Our target is the putative HNH nuclease YajD, or possibly one domain of it: MLKSCVYCGDIHDRKYVCDKKPNKQKVISKADKFRWTKAWQNKRKYIRDRDRHMCQVCLRELYNTQQRYNYTNIQVHHVVPLVEDFSKRLDDSNLISVCTYHHSMAERGEISREELFNIK

Our starting binder is a nanobody: QVKLQESGGGLVQPGESLTLSCAVSVRNFEIFGFGWYRQAPGKQREMVASINEELLTYYLDSVKGRFTVSRDNTKNTVKLQMNSLKPEDTAIYYCNAFQLLGGKLSDYWGQGTQVTVSS

Structure prediction before any mutation:
Amino acid sequence: MLKSCVYCGDIHDRKYVCDKKPNKQKVISKADKFRWTKAWQNKRKYIRDRDRHMCQVCLRELYNTQQRYNYTNIQVHHVVPLVEDFSKRLDDSNLISVCTYHHSMAERGEISREELFNIK
Amino acid sequence: QVKLQESGGGLVQPGESLTLSCAVSVRNFEIFGFGWYRQAPGKQREMVASINEELLTYYLDSVKGRFTVSRDNTKNTVKLQMNSLKPEDTAIYYCNAFQLLGGKLSDYWGQGTQVTVSS
């Protein structure tokens, strides 16, 4: 029986194991463990204060910004992802506060890394 | 070009109030945003409150309902009304002015004023 896959959105046979299906055994990644550390919690707080608790992309009125001063649902984003280069995990220049909308765009590559690095 | 001078700090007992004031010397006061930051010994500096040129405010969760930031574009002053003060509010408080120019955020800082709330 074919059905839409909840993990990747493609249509598969229900017996097919999708590459995107999470492993049923709970696997704690190096990235997940890092996010639980006090070092990360302190750095996240520092970056939020640096960025005035605002989305830095919205502040510059980029990428379909609806309001310049956006304090809502702000995440601290790693421009170079943890899985790509863990050594940059606490580098201030690799960290930027963004709202959910712009965080999703950055993760999809719709905002370039160069542009995110140049936002100061 | 931009100078900030804080005043109004002091020693108070828990539950008392203080008003901090920041005198800002700048040509175009109305286009700046302002903030109050604090730093206690051994802790990271943290933003307590901010007010932008459109009068939109932000408050640290632990001070919401107790602190009020305001600006007077006629007198070029920024104020922080601090009510119901607690010992954990003890810190040096800094006035900050910020401006986004050409995509670059510029900051200007005062020297700070000490607020001490006895335990």
């Amino acid at each position: 029986m074919l059905k839409s896959c909840v993990y990747c959105g493609d249509i598969h046979d229900r017996k097919y194991v999708c590459d995107k299906k999470p492993n049923k055994q709970k696997v704690i990644s190096k990235a997940d463990k890092f996010r639980w550390t006090k070092a990360w919690q302190n750095k996240r707080k520092y970056i939020r204060d640096r960025d005035r608790h605002m989305c830095q992309v919205c502040l510059r009125e980029l990428y379909n910004t609806q309001q310049r001063y956006n304090y809502t649902n702000i995440q601290v984003h790693h421009v170079v992802p943890l899985v790509e280069d863990f050594s940059k995990r606490l580098d201030d220049s690799n960290l930027i506060s963004v709202c959910t909308y712009h965080h999703s765009m950055a993760e999809r590559g719709e905002i370039s890394r160069e542009e995110l690095f140049n936002i100061k | 070009q931009v100078k900030l001078q804080e005043s109004g700090g002091g020693l108070v007992q828990p539950g008392e109030s203080l008003t901090l004031s920041c005198a800002v010397s700048v040509r175009n006061f109305e286009i700046f945003g302002f903030g109050w930051y604090r730093q206690a010994p051994g802790k990271q500096r943290e933003m307590v409150a901010s007010i932008n040129e459109e009068l939109l405010t932000y408050y640290l969760d632990s001070v919401k309902g107790r602190f009020t930031v305001s600006r007077d574009n006629t007198k070029n002053t920024v104020k922080l009304q601090m009510n119901s003060l607690k010992p954990e509010d003890t810190a040096i408080y800094y006035c900050n002015a910020f401006q986004l120019l050409g995509g670059k955020l510029s900051d200007y800082w005062g020297q700070g004023t000490q607020v001490t709330v006895s335990s």

The site on the target combines helical residues, including Asp49, Leu59 and Arg60, with loop residues Arg52, His53, Met54, Arg68, Tyr69 and Tyr71. The nanobody meets it with CDR2, CDR3 and some framework, and numbering simply runs along each chain. Every structure and effect here is a computer prediction, unconfirmed by experiment. Each step mutates the best design so far, which we call the template.

## Step 1: positions 105 and 107

Valine in place of Leu105 and proline in place of Asp107 are predicted to weaken binding greatly. In the template, both CDR3 residues meet the target's Arg52, the leucine by packing and the aspartate through a salt bridge. Proline removes that charge and constrains the backbone, but no reliable pose emerges to confirm a cause.

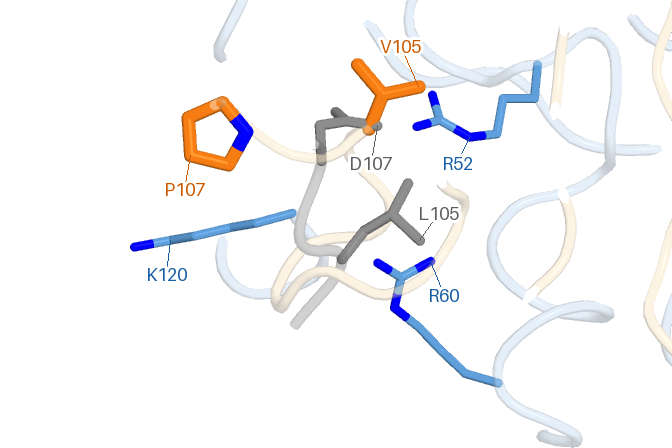
Val105 and Pro107 overlaid on the template's pose, with old side chains gray, new ones orange, and target Arg52, Arg60 and Lys120 blue. These views use one predicted model apiece and draw its polar contacts as dashes; the text goes by what most predictions agree on, which may be fewer bonds.

## Step 2: positions 58 and 105

With valine in place of Tyr58 and phenylalanine in place of Leu105, the nanobody is predicted to bind far worse. Tyr58, in CDR2, hydrogen-bonds to the target's His53 and rests against both it and Tyr71. Valine is probably too short to do so, though the variant's placement is uncertain and Phe105 may contribute.

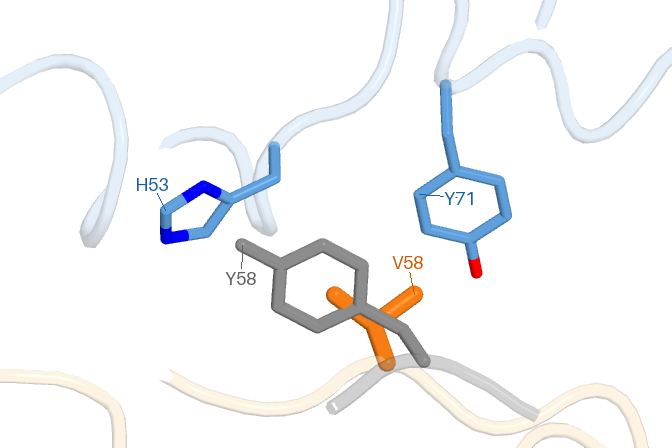
Valine in place of Tyr58, with target His53 and Tyr71.

## Step 3: positions 103 and 105

Aspartate in place of Gly103 and arginine in place of Leu105 are predicted to be strongly deleterious. Gly103 hydrogen-bonds through its backbone to the target's Arg60. We have no trustworthy new pose, but an arginine at 105 might be repelled by the target's Arg52.

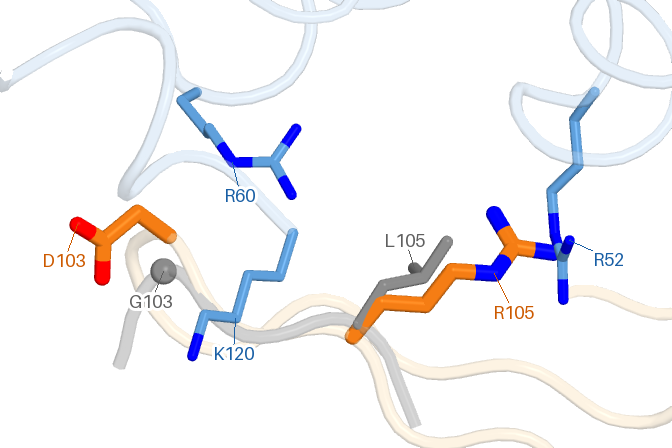
Asp103 and Arg105 overlaid on the template's pose, with target Arg52, Arg60 and Lys120.

## Step 4: positions 58 and 107

Arginine in place of Tyr58 and serine in place of Asp107 are predicted to destabilize the complex severely. One removes the ring lying on the target's His53 and Tyr71, and the other removes the charge paired with its Arg52. Either could explain why the nanobody finds no clear position.

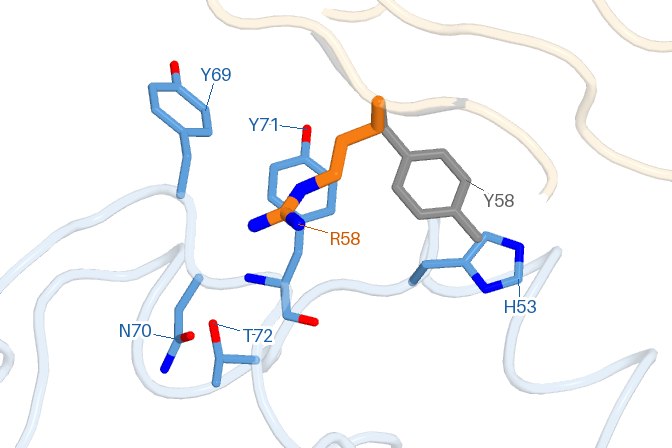
Arg58 overlaid on the template's pose, with target His53, Tyr69 and Tyr71.

## Step 5: positions 50 and 100

For alanine in place of Ser50 and tryptophan in place of Leu100, the prediction is much weaker binding. Ser50 only grazes the target's Tyr71, whereas Leu100, in CDR3, nestles against its Leu59 and Arg60. Tryptophan may be too bulky there, although the resulting structure is too uncertain to say.

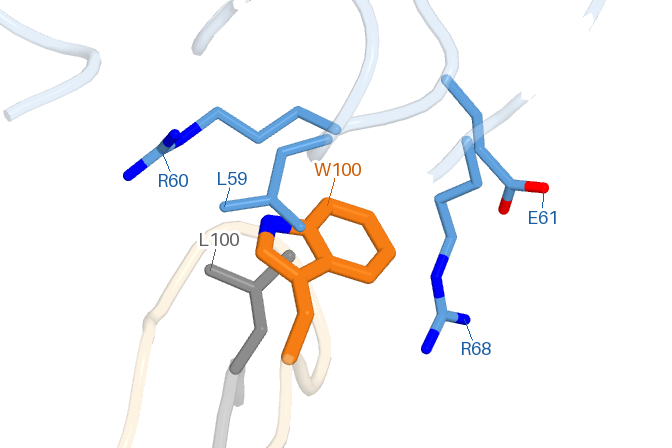
Tryptophan in place of Leu100, with target Leu59, Arg60 and Arg68.

## Step 6: positions 50 and 98

Alanine in place of Ser50, now with tryptophan in place of Phe98, is predicted to weaken binding. The larger CDR3 ring lies against the target's Arg52, just as phenylalanine does. Position 50 loses its hydroxyl and its faint touch on the target's Tyr71. These small differences do not clearly explain the drop.

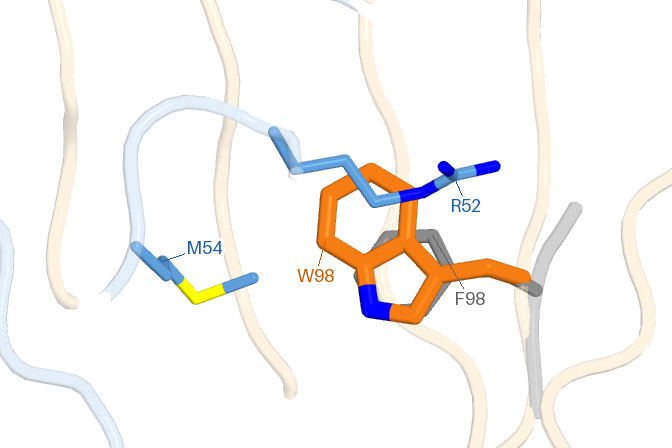
Tryptophan in place of Phe98, with target Arg52 and Met54.

## Step 7: positions 100 and 107

Glutamine in place of both Leu100 and Asp107 gives a variant predicted to bind far worse, with no dependable pose. Glutamine is polar where leucine offers a greasy surface to the target's Leu59, and neutral where aspartate offers a charge to its Arg52. Both losses plausibly matter.

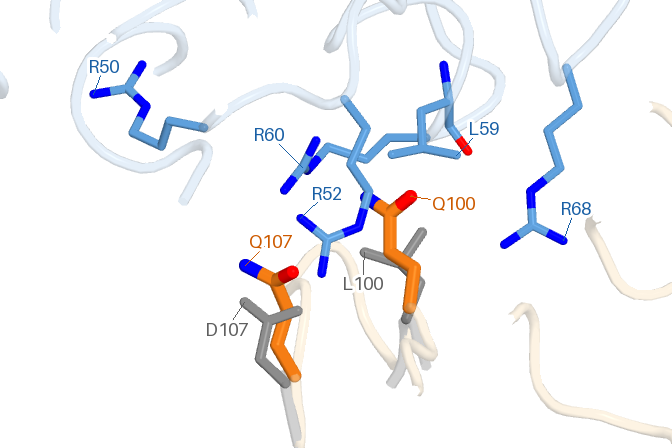
Gln100 and Gln107 overlaid on the template's pose, with target Arg52, Leu59 and Arg60.

## Step 8: positions 53 and 103

Tyrosine in place of Glu53 and aspartate in place of Gly103 are predicted to be deleterious. Glu53, in CDR2, forms a salt bridge with the target's Arg68 and both hydrogen-bonds to and leans on its Tyr69. The tyrosine makes no lasting contact. Asp103 keeps the backbone bond to the target's Arg60, and the nanobody's Ser50 gains a hydrogen bond to target Tyr71, so losing the glutamate is the likelier cause.

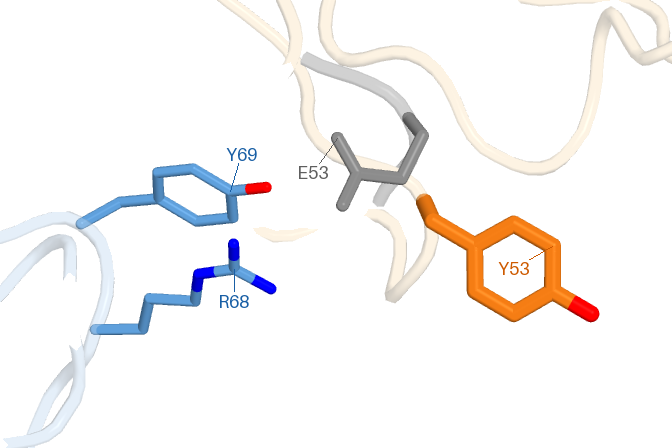
Tyrosine in place of Glu53, with target Arg68 and Tyr69.

## Step 9: positions 98 and 105

Leucine in place of Phe98 and glycine in place of Leu105 are predicted to destabilize the complex greatly. Both original side chains press against the target's Arg52. Removing a ring and an entire side chain may leave that arginine poorly covered, but we lack a credible pose to check.

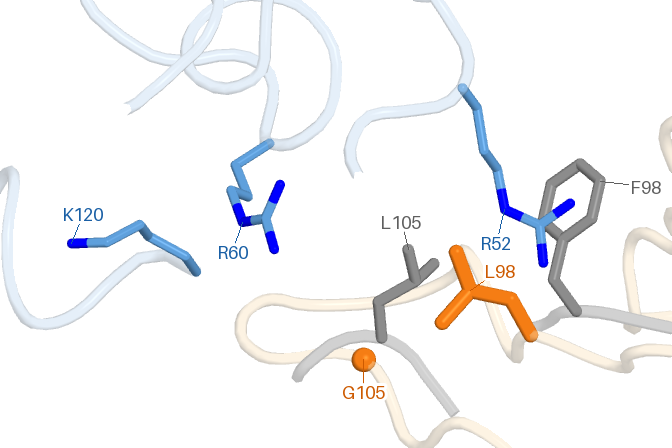
Leu98 and Gly105, with target Arg52, Arg60 and Lys120.

## Step 10: positions 52 and 98

Serine in place of Asn52 and tryptophan in place of Phe98 are predicted to strengthen binding, and this becomes the template. Ser52, in CDR2, keeps the contact with the target's Tyr69. Trp98 now reaches beyond target Arg52 to Met54 and Leu59, while the nanobody's Leu56 leaves target Tyr71 and its Leu105 leaves target Arg52.

The wider hydrophobic contact looks helpful. Yet the same tryptophan does not achieve it in step 6, so its value seems to depend on the accompanying mutation.

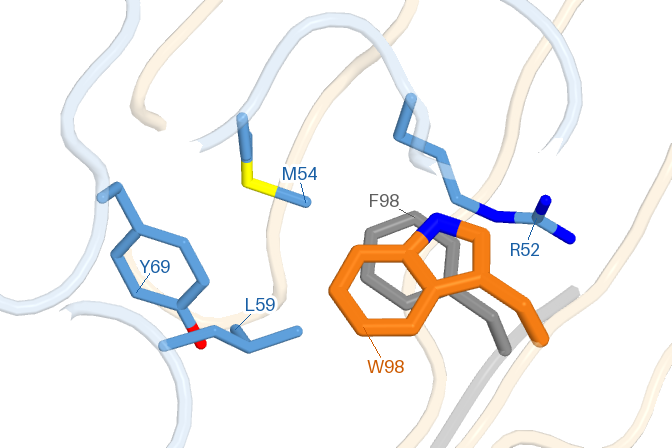
Tryptophan in place of Phe98, with target Arg52, Met54, Leu59 and Tyr69.

## Step 11: positions 54 and 56

Glutamine in place of Glu54 and aspartate in place of Leu56 are predicted to be beneficial, and we carry both forward. These CDR2 positions rest on the target's Tyr69 before and after, and framework Tyr37 loses a hydrogen bond to the backbone of target Asp49. The pair relocates a negative charge within the loop, but the contacts do not account for the gain.

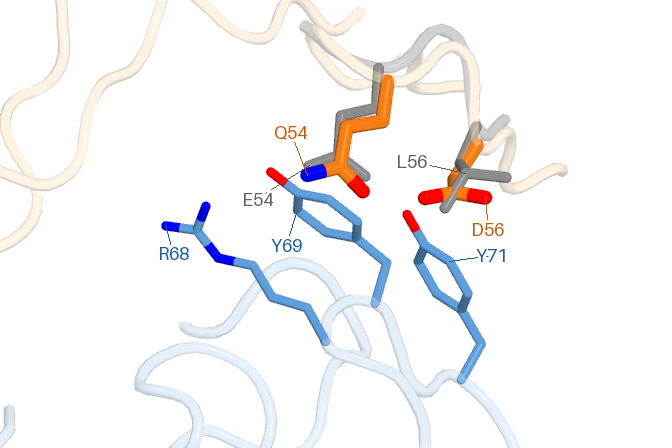
Gln54 and Asp56, with target Arg68, Tyr69 and Tyr71.

## Step 12: positions 58 and 104

Phenylalanine in place of Tyr58 and arginine in place of Lys104 are predicted to be about neutral, so the template stays. Phe58 gives up the hydrogen bond to the target's His53 but still lies against it and Tyr71. Neither residue at 104 holds on to the target. Together with steps 2 and 4, this suggests that the ring matters more than its hydroxyl.

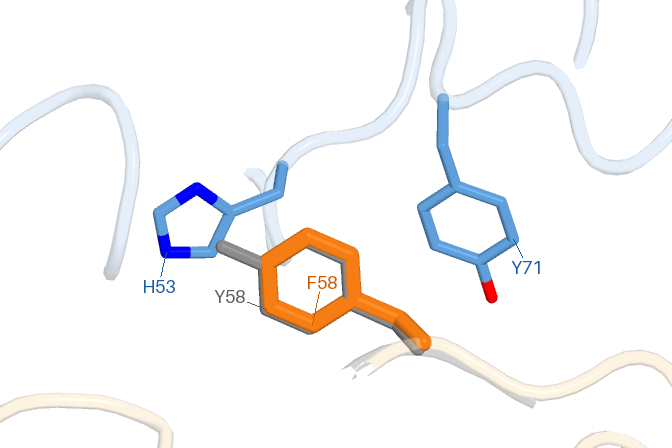
Phenylalanine in place of Tyr58, with target His53 and Tyr71.

## Step 13: positions 56 and 100

With histidine in place of Asp56 and tryptophan in place of Leu100, the nanobody is predicted to bind much worse. His56 stays on the target's Tyr69 and adds a hydrogen bond to its Gln67. Trp100 keeps target Arg60 but trades Leu59 for Arg68. Meanwhile, the nanobody's Glu53 loses its salt bridge to that Arg68, and Gly103 loses its bond to Arg60. The big ring may be crowding out its neighbors' interactions.

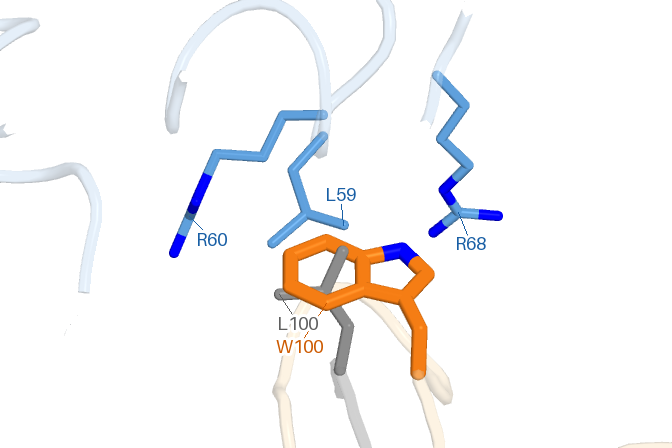
Tryptophan in place of Leu100, with target Leu59, Arg60 and Arg68.

## Step 14: positions 56 and 57

Proline in place of Asp56 and valine in place of Thr57 are predicted to weaken binding. Position 56 leaves the target's Tyr69 and merely brushes its Tyr71, as position 57 does before and after. Framework Tyr37 and Met47 gain contacts with target Asp49, apparently too little to compensate. Proline may be bending CDR2 unfavorably.

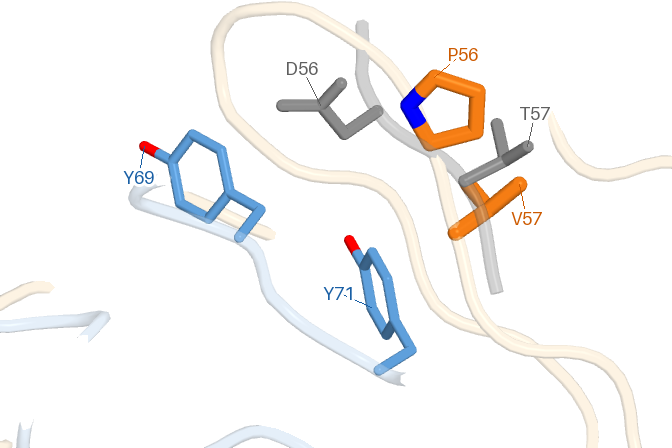
Pro56 and Val57, with target Tyr69 and Tyr71.

## Step 15: positions 52 and 105

Threonine in place of Ser52 and glutamate in place of Leu105 are predicted to stabilize the complex, giving us a new template. Thr52 stays against the target's Tyr69. Leu105, by now lying on target Leu59, gives way to a glutamate that forms a salt bridge with target Arg52. The nanobody's Tyr37 and Asn96 also gain hydrogen bonds to that arginine. This polar network is the likely benefit, and none of the earlier replacements at 105 supplies a negative charge, though threonine may contribute too.

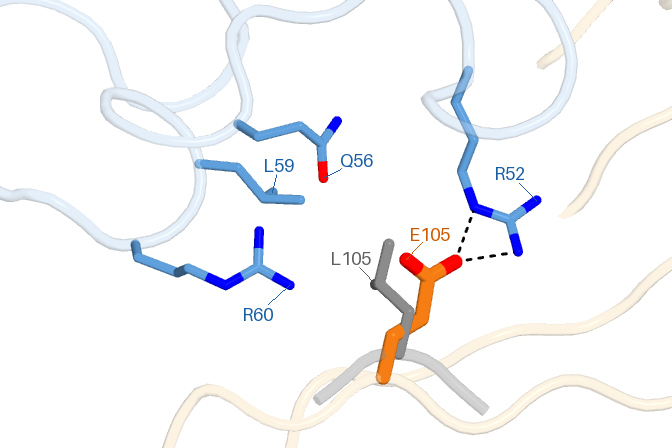
Glutamate in place of Leu105, with target Arg52, Leu59 and Arg60.

## Step 16: positions 52 and 100

Valine in place of Thr52 and aspartate in place of Leu100 are predicted to be strongly deleterious. Valine keeps threonine's shape beside the target's Tyr69 but lacks its hydroxyl. Aspartate might seem suited to the target's Arg60, yet it sacrifices the hydrophobic surface facing Leu59. With no settled pose, we cannot divide the blame.

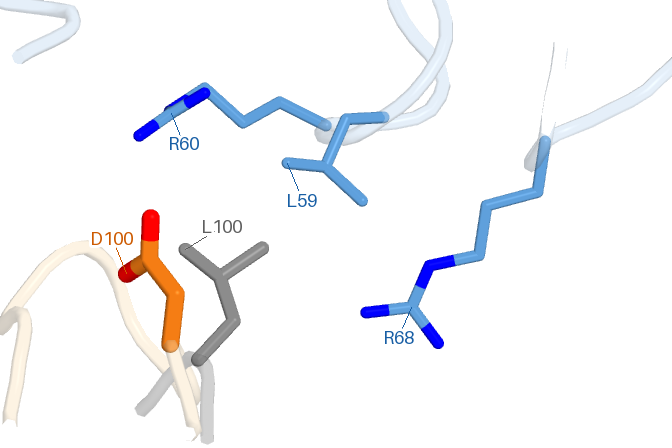
Asp100 overlaid on the template's pose, with target Leu59, Arg60 and Arg68.

## What this target wants

The best design comes from step 15. It carries Thr52, Gln54, Asp56, Trp98 and Glu105, has a confidently modelled interface, and is predicted to bind far better than the starting nanobody.

Its sequence is: QVKLQESGGGLVQPGESLTLSCAVSVRNFEIFGFGWYRQAPGKQREMVASITEQLDTYYLDSVKGRFTVSRDNTKNTVKLQMNSLKPEDTAIYYCNAWQLLGGKESDYWGQGTQVTVSS

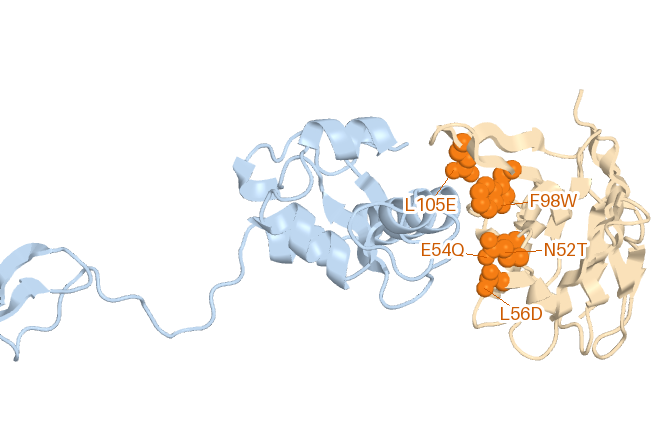
The final complex, with the target pale blue, the nanobody pale orange, and side chains that differ from the start as orange spheres.

Since the mutations come in pairs, our lessons about single positions are inferences. The predictions favor surrounding the target's Arg52 with acidic side chains at nanobody positions 105 and 107, hydrogen-bonding partners at 37 and 96, and a large aromatic ring at 98. They favor leucine at 100 against target Leu59 and Arg60, with glycine at 103 bonding to that arginine.

In CDR2, they favor glutamate at 53 for the target's Arg68, a small hydroxyl-bearing residue at 52 with Gln54 and Asp56 along its Tyr69, and an aromatic ring at 58 against its His53 and Tyr71. The things to avoid are losing the charge at 53 or 107, losing the ring at 58 or 98, proline or histidine at 56, a positive charge at 105, and bulky or polar replacements for Leu100.